Student: The target is a Knr4/Smi1-like domain-containing protein from Flavobacteriales: MKTEITESENSITLADIQNVETEFNFTMPENLKKLYLKYNGGVVGDGYYEINSIKYGQVKIEDTIDSLQITEKHIPREYLPFASTAVGHILCIYIGNDSKKGQIYLFRYDEMEPTFYSKTLEEFFKINSIDDL

The starting binder is a nanobody: DVQLQESGGGLVQAGGSLRLSCAASGSISDMWWSGWWRQAPGKEREFVARISGQTRTFLADSVKGRFTISIDSAENTLALQMNRLKPEDTAVYYCFAIRKSGYWGQGTQVTVSS

Predicted complex (target, then binder):
């Protein structure tokens, strides 16, 4: 069965992503940028996972970074939040400069410790390349 | 800080309906996620339904077609309309909401008699 993303928000540009990177002082992984340029957020498959949008939409990456990483400090800055589960857990891609780079982690709300979720974003989507979406 | 209080539980015969409400001290419409979980005796708490961004709903398979989740922005409440209730729906129902932190209500008992 092919993984599909539906209900994406309006398309964005690389400049829109760069604005978020500059505002929050991070570098988005290239595979995640490719995803956002193709699908600006949306619902994954049967709807258990939702990808947060950028610039447009109700639940945006900007708001998640500001709330969870800056204000509440629940999620360390090395774990870039980009998605959520139906039960409200937050999915992050690791952006630190170590062996975990690119791995997907899950944070339960009210917990300080990440749980390993998948080795790569592509493995999370069960695909070989973002181009396959 | 948001406080949540459930109401509307009670005893109902199978096939009947109940409407649960969750009152919030903060703006429920500003939550990223709000929804309902339930816990039957001797079981783990299980997901029932959620609404994200006021518009996207997701319901557990066991309640699809029978339950509806909605937000009343004017009353600042989250609602769960439960139709065609079954004895298996008997549980304590908990409201939850997430924006900065997770907030839970204390629960309301729903009992469905056969």
């Amino acid at each position: 069965m092919k993984t599909e993303i539906t209900e994406s928000e309006n398309s964005i540009t690389l400049a829109d992503i760069q604005n978020v990177e500059t505002e929050f002082n991070f570098t988005m992984p290239e595979n995640l940028k490719k995803l956002y340029l193709k699908y600006n957020g949306g619902v994954v498959g049967d709807g258990y996972y939702e990808i947060n949008s950028i610039k447009y939409g109700q639940v945006k990456i900007e708001d998640t970074i500001d709330s969870l990483q800056i204000t509440e400090k629940h999620i360390p800055r090395e774990y870039l939040p980009f998605a959520s589960t139906a039960v409200g857990h937050i999915l992050c891609i690791y952006i630190g400069n170590d062996s975990k780079k690119g791995q997907i982690y899950l944070f339960r709300y009210d917990e300080m410790e990440p749980t390993f979720y998948s080795k790569t974003l592509e493995e999370f989507f069960k695909i070989n390349s973002i181009d396959d979406l | 800080d948001v406080q949540l209080q459930e109401s509307g539980g009670g005893l109902v015969q199978a096939g009947g309906s109940l409407r649960l409400s969750c009152a919030a001290s903060g703006s429920i419409s500003d939550m990223w996620w709000s929804g309902w979980w339930r816990q039957a005796p001797g079981k783990e708490r299980e997901f029932v339904a959620r609404i994200s961004g006021q518009t996207r709903t997701f319901l557990a398979d066991s309640v699809k077609g029978r339950f509806t989740i909605s937000i009343d922005s004017a009353e600042n409440t989250l609602a769960l309309q439960m139709n065609r209730l079954k004895p298996e729906d008997t549980a304590v129902y908990y409201c939850f909401a997430i924006r900065k932190s997770g907030y839970w209500g204390q629960g309301t008992q729903v009992t469905v008699s056969s």

How does it sit on the target?

Tutor: Every structure and binding effect we discuss is computed, not measured. Numbering runs sequentially along each chain, without an antibody scheme.

In the binder's CDR1 loop, Trp32 lies against a target helix. In CDR2, Arg50, Ser52 and Arg56 converge on target Glu50, while Phe58 rests on target loops. Framework residues Trp37 and Phe47 cover target Val87, and both Ile98 in CDR3 and framework Trp104 reach target Tyr109. Each round mutates the best binder so far, the parent.

Student: The first round makes Phe58→Leu and Ser101→Asn. Phe58 lies against target Gly47, Tyr48 and Ala86, and Ser101 grazes target Glu72. What happens?

Tutor: The pair is predicted to be strongly deleterious. The variant has no reliable placement, so its contacts are unknown. Leucine may be a poor substitute for a flat ring against those loops, but neither mutation is tested alone.

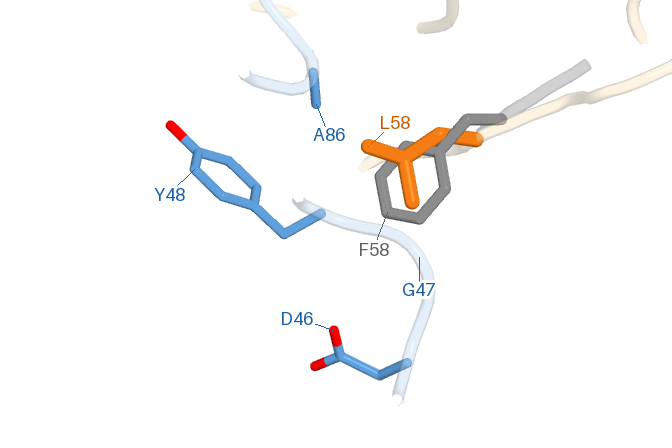
Binder Phe58→Leu, with the old side chain gray, the new one orange, and target Asp46, Gly47, Tyr48 and Ala86 blue. Each close-up shows one of several predicted models, with close polar atoms joined by dashes; only those that persist from model to model count as bonds in the text.

Student: What about Trp32→Tyr, Gly53→Ala and Ser101→Leu? Trp32 spans target Val59, Asp63, Thr64, Ser67 and Leu68, while Gly53 and Ser101 only brush target Gln58 and Glu72, respectively.

Tutor: The modelled interaction gets much weaker, and the binder's position is uncertain. Tyrosine's smaller ring might cover less of the helix, though the other mutations could also contribute.

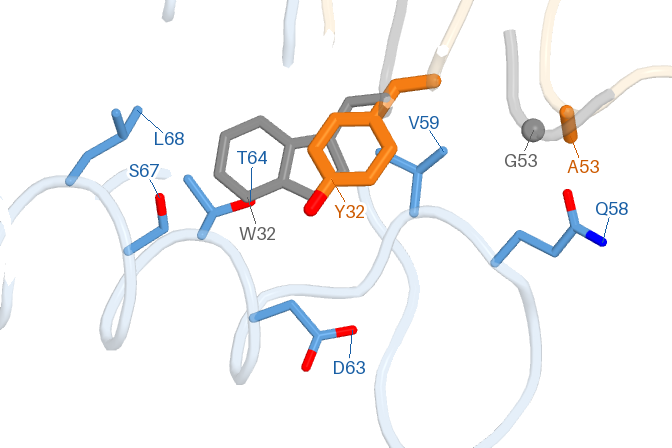
Trp32→Tyr and Gly53→Ala, with target Gln58, Val59, Asp63, Thr64, Ser67 and Leu68.

Student: Next come Ser52→Ile and Ile98→Leu. Ser52 hydrogen-bonds to target Glu50, and Ile98 sits against target Gly88 and Tyr109.

Tutor: These are predicted to impair binding severely, with no dependable structure to inspect. Isoleucine lacks the hydroxyl for that hydrogen bond, and leucine branches at a different point from isoleucine. Either difference could matter.

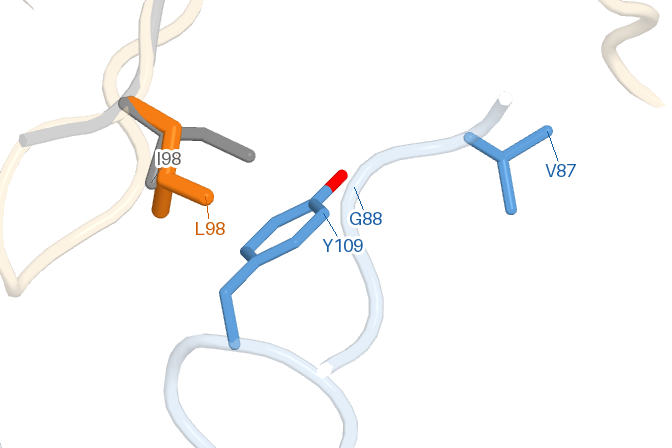
Ile98→Leu, laid onto the parent's pose, with target Val87, Gly88 and Tyr109.

Student: And Trp32→Asn, Ser101→His and Gly102→Asn? Trp32 covers the target helix, while Ser101 skims target Glu72 and Gly102 skims target Tyr109.

Tutor: This combination is predicted to destabilize the complex. The new contacts are unresolved, but trading a broad ring for a small polar amide plausibly sacrifices packing against the helix.

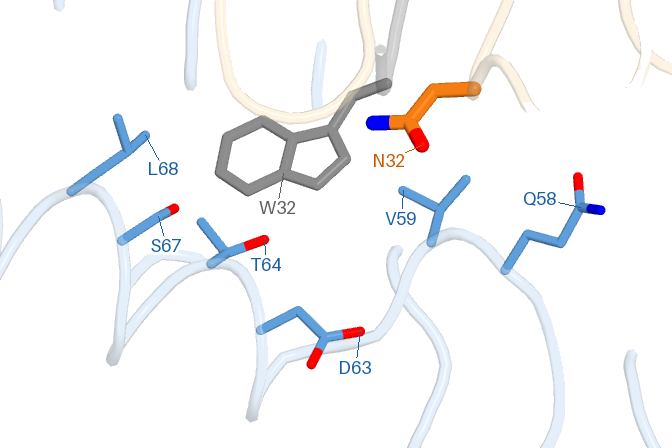
Trp32→Asn, with target Val59, Asp63, Thr64, Ser67 and Leu68.

Student: Now take Phe58→Val, Lys100→Gln and Gly102→Asn. Phe58 rests on the target's Tyr48 patch, Lys100 leans on target Glu72, and Gly102 just reaches target Tyr109.

Tutor: A strongly deleterious effect is predicted, and the binder finds no convincing position. Valine may be too small to replace the ring, although its effect cannot be separated from the CDR3 mutations.

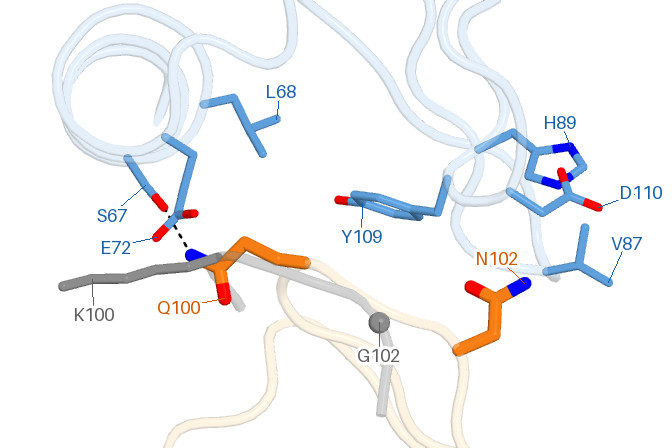
Lys100→Gln and Gly102→Asn, with target residues including Ser67, Leu68, Glu72 and Tyr109.

Student: What do Arg50→Phe, Ser52→Tyr and Phe96→Pro do? Arg50 forms a salt bridge with target Glu50 and touches target Ala86. Ser52 bonds to the same glutamate, and Phe96 grazes target Val87.

Tutor: They are predicted to destabilize the complex greatly, leaving its geometry in doubt. Two partners of the glutamate become bulky rings, probably spoiling that polar cluster. Proline could also distort the base of CDR3.

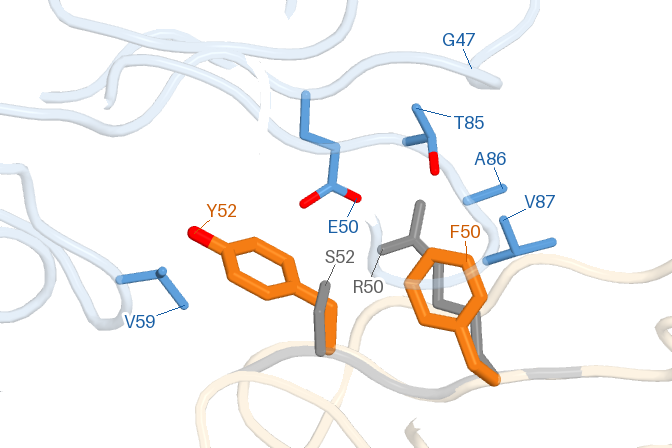
Arg50→Phe and Ser52→Tyr, laid onto the parent's pose, with target Gly47, Glu50, Val59 and Ala86.

Student: Then there is Ser52→Asn with Phe58→Tyr. The serine bonds to target Glu50, and the phenylalanine meets target Gly47, Tyr48 and Ala86.

Tutor: Together they make the modelled interaction weaker, without a trustworthy pose. Asparagine can donate hydrogen bonds, but perhaps not with serine's geometry. A paired result does not show that both mutations are unfavorable.

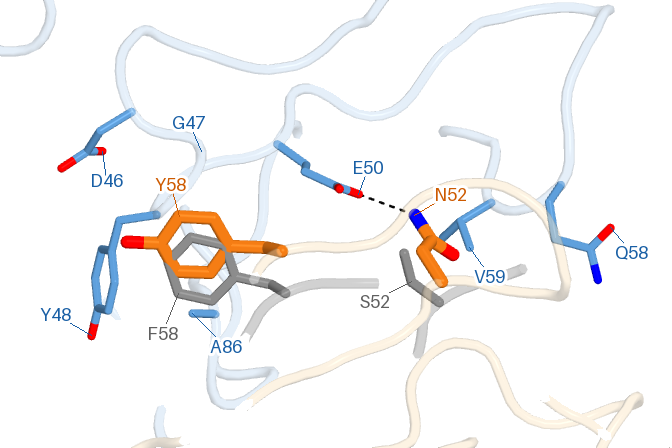
Phe58→Tyr and Ser52→Asn, with target Gly47, Tyr48, Glu50, Gln58 and Ala86.

Student: How about Trp33→Phe, Arg99→Tyr and Gly102→Ile? Trp33 contacts target Ser84 and Gly88, Arg99 has no consistent target partner, and Gly102 skims target Tyr109.

Tutor: This set is predicted to improve binding, and the variant becomes the parent. Phe33 keeps both contacts, Tyr99 still has no lasting partner, and Ile102 packs against target Tyr109. Binder Met31 gains a backbone hydrogen bond to target Gln58, and Arg50 bonds to the backbone of target Gly47. Lys100 now meets target Ser67, while Trp32 loses target Ser67 and Leu68. Added nonpolar surface against Tyr109 is a plausible explanation, though it is not isolated.

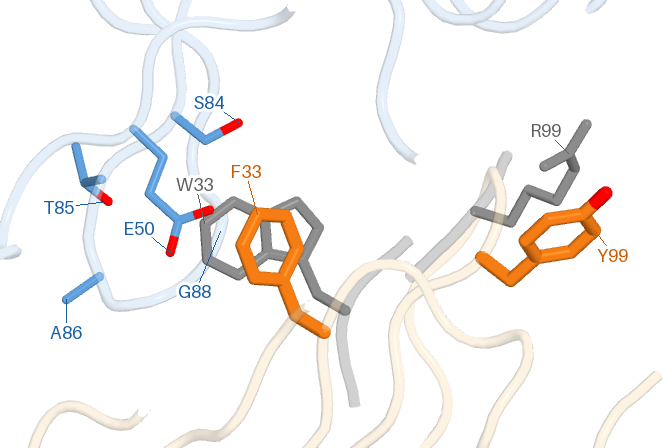
Trp33→Phe and Arg99→Tyr, with target Glu50, Ser84, Thr85, Ala86 and Gly88.

Student: On that parent, what follows from Gly53→Ala and Phe58→Val? Gly53 brushes target Gln58, and Phe58 still covers target Gly47, Tyr48 and Ala86.

Tutor: The modelled interaction gets far weaker, with no clear docking arrangement. Both mutations have appeared in unfavorable combinations before, so ring loss at 58 and crowding at 53 are both possible causes.

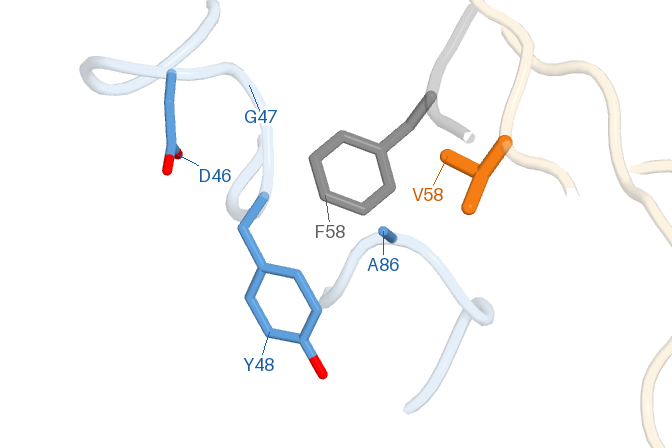
Phe58→Val, with target Asp46, Gly47, Tyr48 and Ala86.

Student: Consider Arg50→Leu, Ile98→Leu and Ile102→Trp. Arg50 pairs with target Glu50 and bonds to the backbones of target Gly47 and Ala86. Both isoleucines rest on target Tyr109.

Tutor: These are predicted to be highly deleterious, and no contacts can be assigned reliably. Leucine supplies neither arginine's charge nor its hydrogen bonds, and tryptophan may be too bulky beside Tyr109.

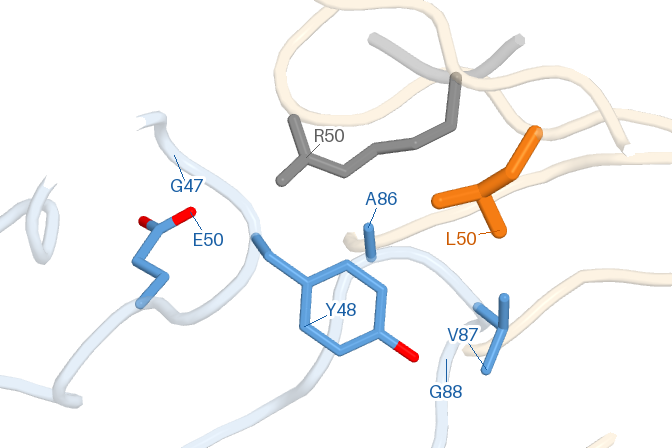
Arg50→Leu, with target Gly47, Tyr48, Glu50 and Ala86.

Student: What of Ser52→Tyr, Ile98→Met and Ile102→Gly? They replace a hydrogen-bond partner of target Glu50 and both isoleucines on target Tyr109.

Tutor: Binding is predicted to be badly impaired, and the pose is unsettled. Tyrosine may not fit where serine does, while glycine removes the side chain that packs from position 102.

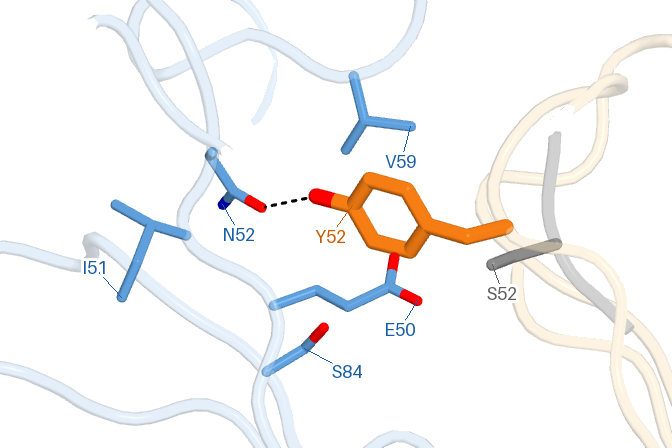
Ser52→Tyr, with target Glu50, Ile51, Asn52, Val59 and Ser84.

Student: Next are Ser29→Leu, Arg50→Met and Gly53→Thr. Ser29 and Gly53 lightly touch target Gln58, whereas Arg50 engages target Gly47, Glu50 and Ala86.

Tutor: The prediction is a strongly destabilized complex with no well-defined arrangement. Methionine is long and flexible but uncharged, so the loss of arginine's polar contacts is a likely contributor.

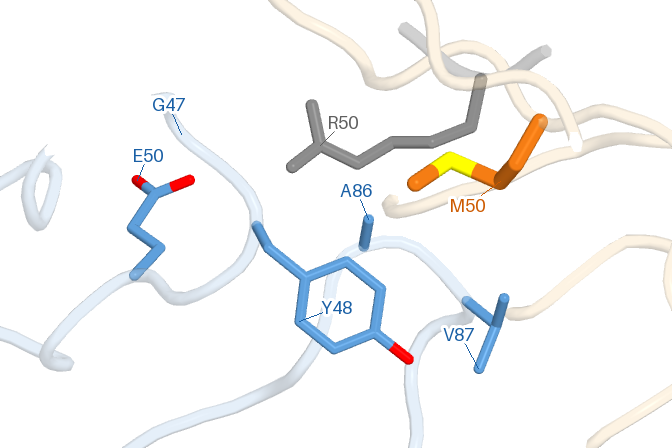
Arg50→Met, with target Gly47, Tyr48, Glu50, Ala86 and Val87.

Student: And Arg50→Ser with Ile102→Val? Arg50 has those same partners, and Ile102 lies against target Tyr109.

Tutor: The modelled interaction gets weaker. Ser50 keeps a hydrogen bond to the backbone of target Ala86, but loses the salt bridge and the bond to target Gly47. Val102 scarcely reaches Tyr109. Elsewhere, binder Trp32 regains target Ser67, and Arg56 adds a salt bridge to target Glu9 while shifting its packing from target Glu7 to Glu50. These adjustments apparently cannot make up for two shortened side chains.

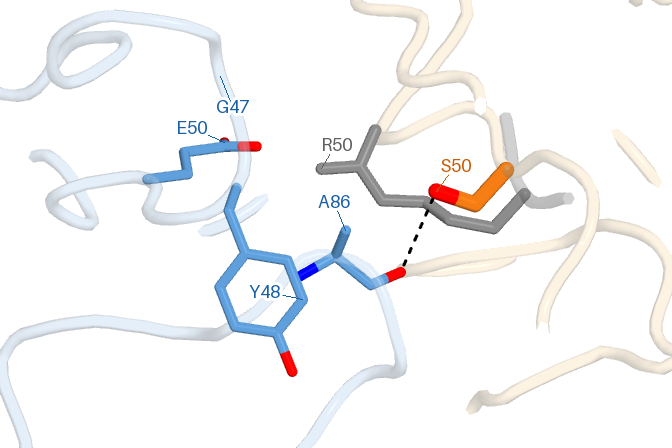
Arg50→Ser, with target Gly47, Tyr48, Glu50 and Ala86.

Student: What about Arg56→Ser, Ile98→Ser and Ser101→Asn? Arg56 forms salt bridges with target Glu7 and Glu50 and rests on target Val43. Ile98 packs against target Tyr109, which Ser101 grazes.

Tutor: They are predicted to impair binding greatly, and the binder cannot be placed with confidence. Serine is too short to link two glutamates and offers little nonpolar surface, so the mutations at 56 and 98 could both be costly.

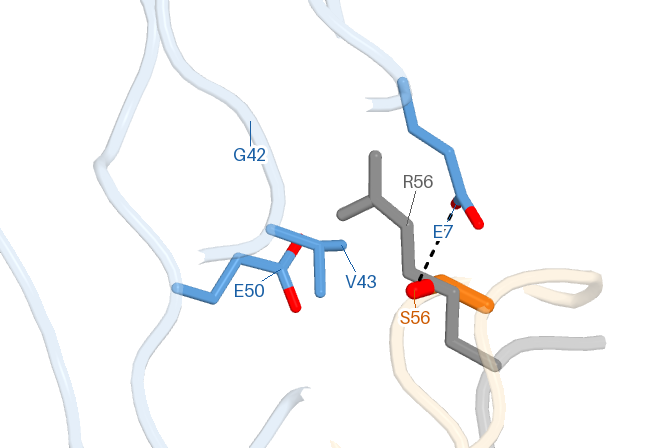
Arg56→Ser, with target Glu7, Gly42, Val43 and Glu50.

Student: Now take Phe58→Tyr and Lys100→Gly. Phe58 contacts target Gly47, Tyr48 and Ala86, and Lys100 leans on target Ser67.

Tutor: This pair is predicted to be strongly beneficial, and both mutations pass into the parent. Tyr58 keeps the same partners, while Gly100 only brushes the target. Binder Trp32 recovers target Ser67 and Leu68, and Ser101 gains a hydrogen bond to target His74. Removing the lysine may let these neighbors settle against the target, though the credit cannot be divided. Tyr58 is evidently acceptable here, which casts suspicion on Asn52 in their earlier pairing.

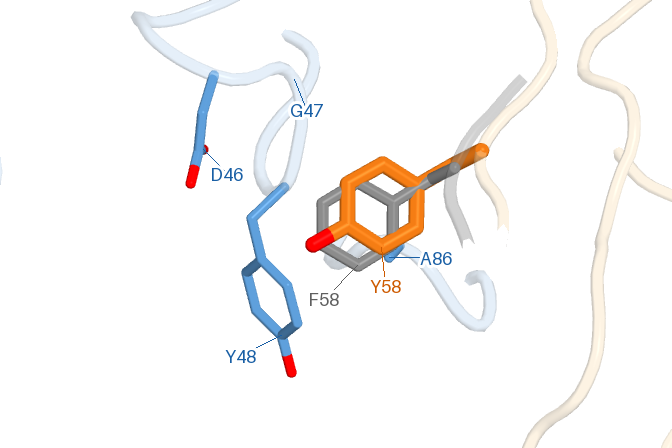
Phe58→Tyr, with target Asp46, Gly47, Tyr48 and Ala86.

Student: Then come Asp30→Ser, Ser52→Thr and Gln54→Glu. Asp30 and Gln54 make glancing contact with target Gln58, and Ser52 bonds to target Glu50.

Tutor: They are predicted to stabilize the complex, and all three are carried forward. Thr52 keeps the hydrogen bond and adds packing against target Glu50 and Gln58. Ser30 stays marginal, and Glu54 has no persistent contact. Binder Phe33 gains target Val59 and Arg56 forms a salt bridge with target Glu9, while Arg50 loses its packing against target Ala86. Threonine plausibly helps by retaining the hydroxyl and adding a methyl group, but it is not tested alone.

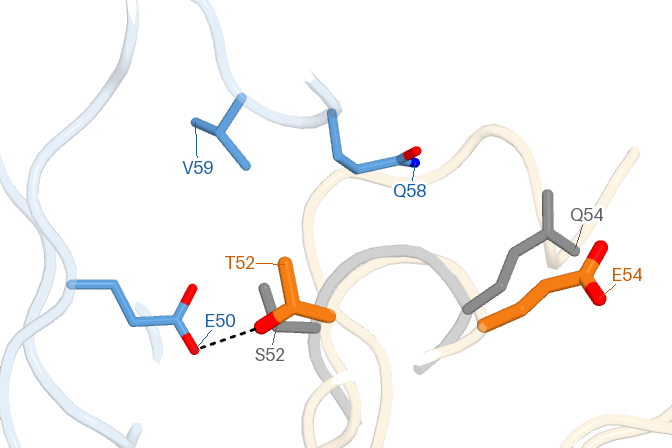
Ser52→Thr and Gln54→Glu, with target Glu50, Gln58 and Val59.

Student: How do Thr52→Ala, Tyr58→Phe and Ile98→Ala fare? Thr52 engages target Glu50 and Gln58, Tyr58 covers the target's Tyr48 patch, and Ile98 meets target Gly88 and Tyr109.

Tutor: The modelled interaction becomes much weaker. Ala52 hardly reaches Glu50, and Ala98 has no stable contact, whereas Phe58 holds the patch and adds target Asp46. Binder Phe33 loses target Val59 and Ser84, and Arg50 trades its hydrogen bond to target Ala86 for packing. The two alanines therefore look more responsible than the ring swap.

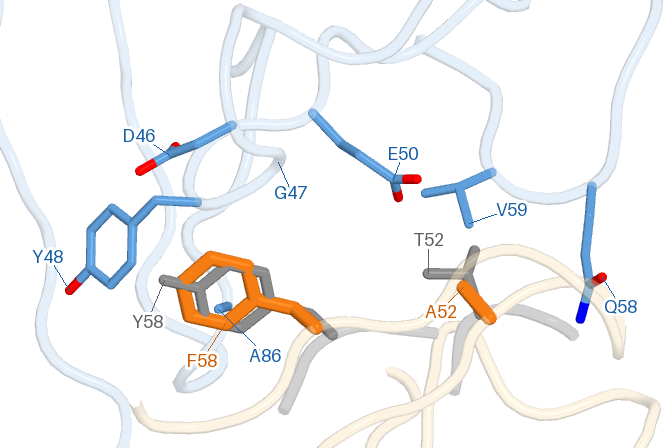
Tyr58→Phe and Thr52→Ala, with target Asp46, Tyr48, Glu50, Gln58 and Ala86.

Student: And Tyr58→Arg, Gly100→Ala and Ser101→Gly? Tyr58 sits on that same patch, Gly100 skims target Ser67, Leu68, Glu72, His74 and Tyr109, and Ser101 bonds to that histidine.

Tutor: These are predicted to be very deleterious, with no credible pose. Losing the ring, crowding position 100 and removing serine's hydroxyl could each play a part.

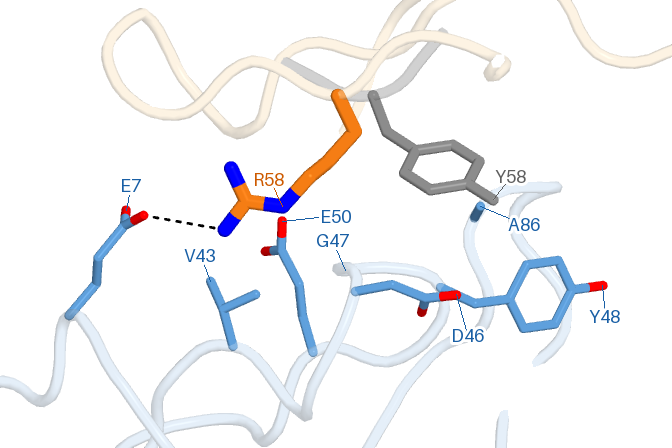
Tyr58→Arg, with target residues including Gly47, Tyr48, Glu50 and Ala86.

Student: Which design is best overall?

Tutor: The current parent, which is predicted to bind far better than the start. It carries Asp30→Ser, Trp33→Phe, Ser52→Thr, Gln54→Glu, Phe58→Tyr, Arg99→Tyr, Lys100→Gly and Gly102→Ile.

Its sequence is: DVQLQESGGGLVQAGGSLRLSCAASGSISSMWFSGWWRQAPGKEREFVARITGETRTYLADSVKGRFTISIDSAENTLALQMNRLKPEDTAVYYCFAIYGSIYWGQGTQVTVSS

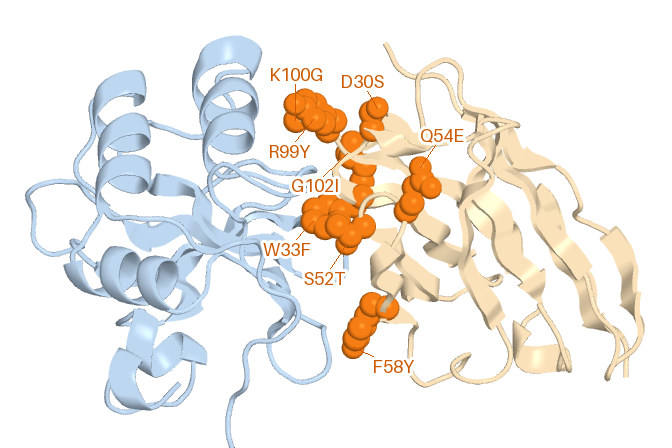
The whole final complex, with the target pale blue, the binder pale orange, and side chains that differ from the start as orange spheres.

Student: So what does this target want from a binder?

Tutor: The mutations come in groups, so preferences at single positions are inferences. The predictions favor a polar cluster around target Glu50: arginine at binder position 50, another at 56 that also reaches target Glu7 and Glu9, and a small hydroxyl-bearing residue at 52, threonine in the best design.

Around that cluster, they favor aromatic packing: binder Trp32 on the helix, Phe33 against target Val59, Ser84 and Gly88, tyrosine or phenylalanine at 58 on the target's Tyr48 patch, and the unvaried Trp37 and Phe47 over target Val87. In CDR3, they favor isoleucines at 98 and 102 against target Tyr109, glycine at 100, and serine at 101 for target His74.

They disfavor combinations that remove either arginine, put a bulky or hydroxyl-free residue at 52, shrink Trp32, take the ring from 58, or replace either of those isoleucines.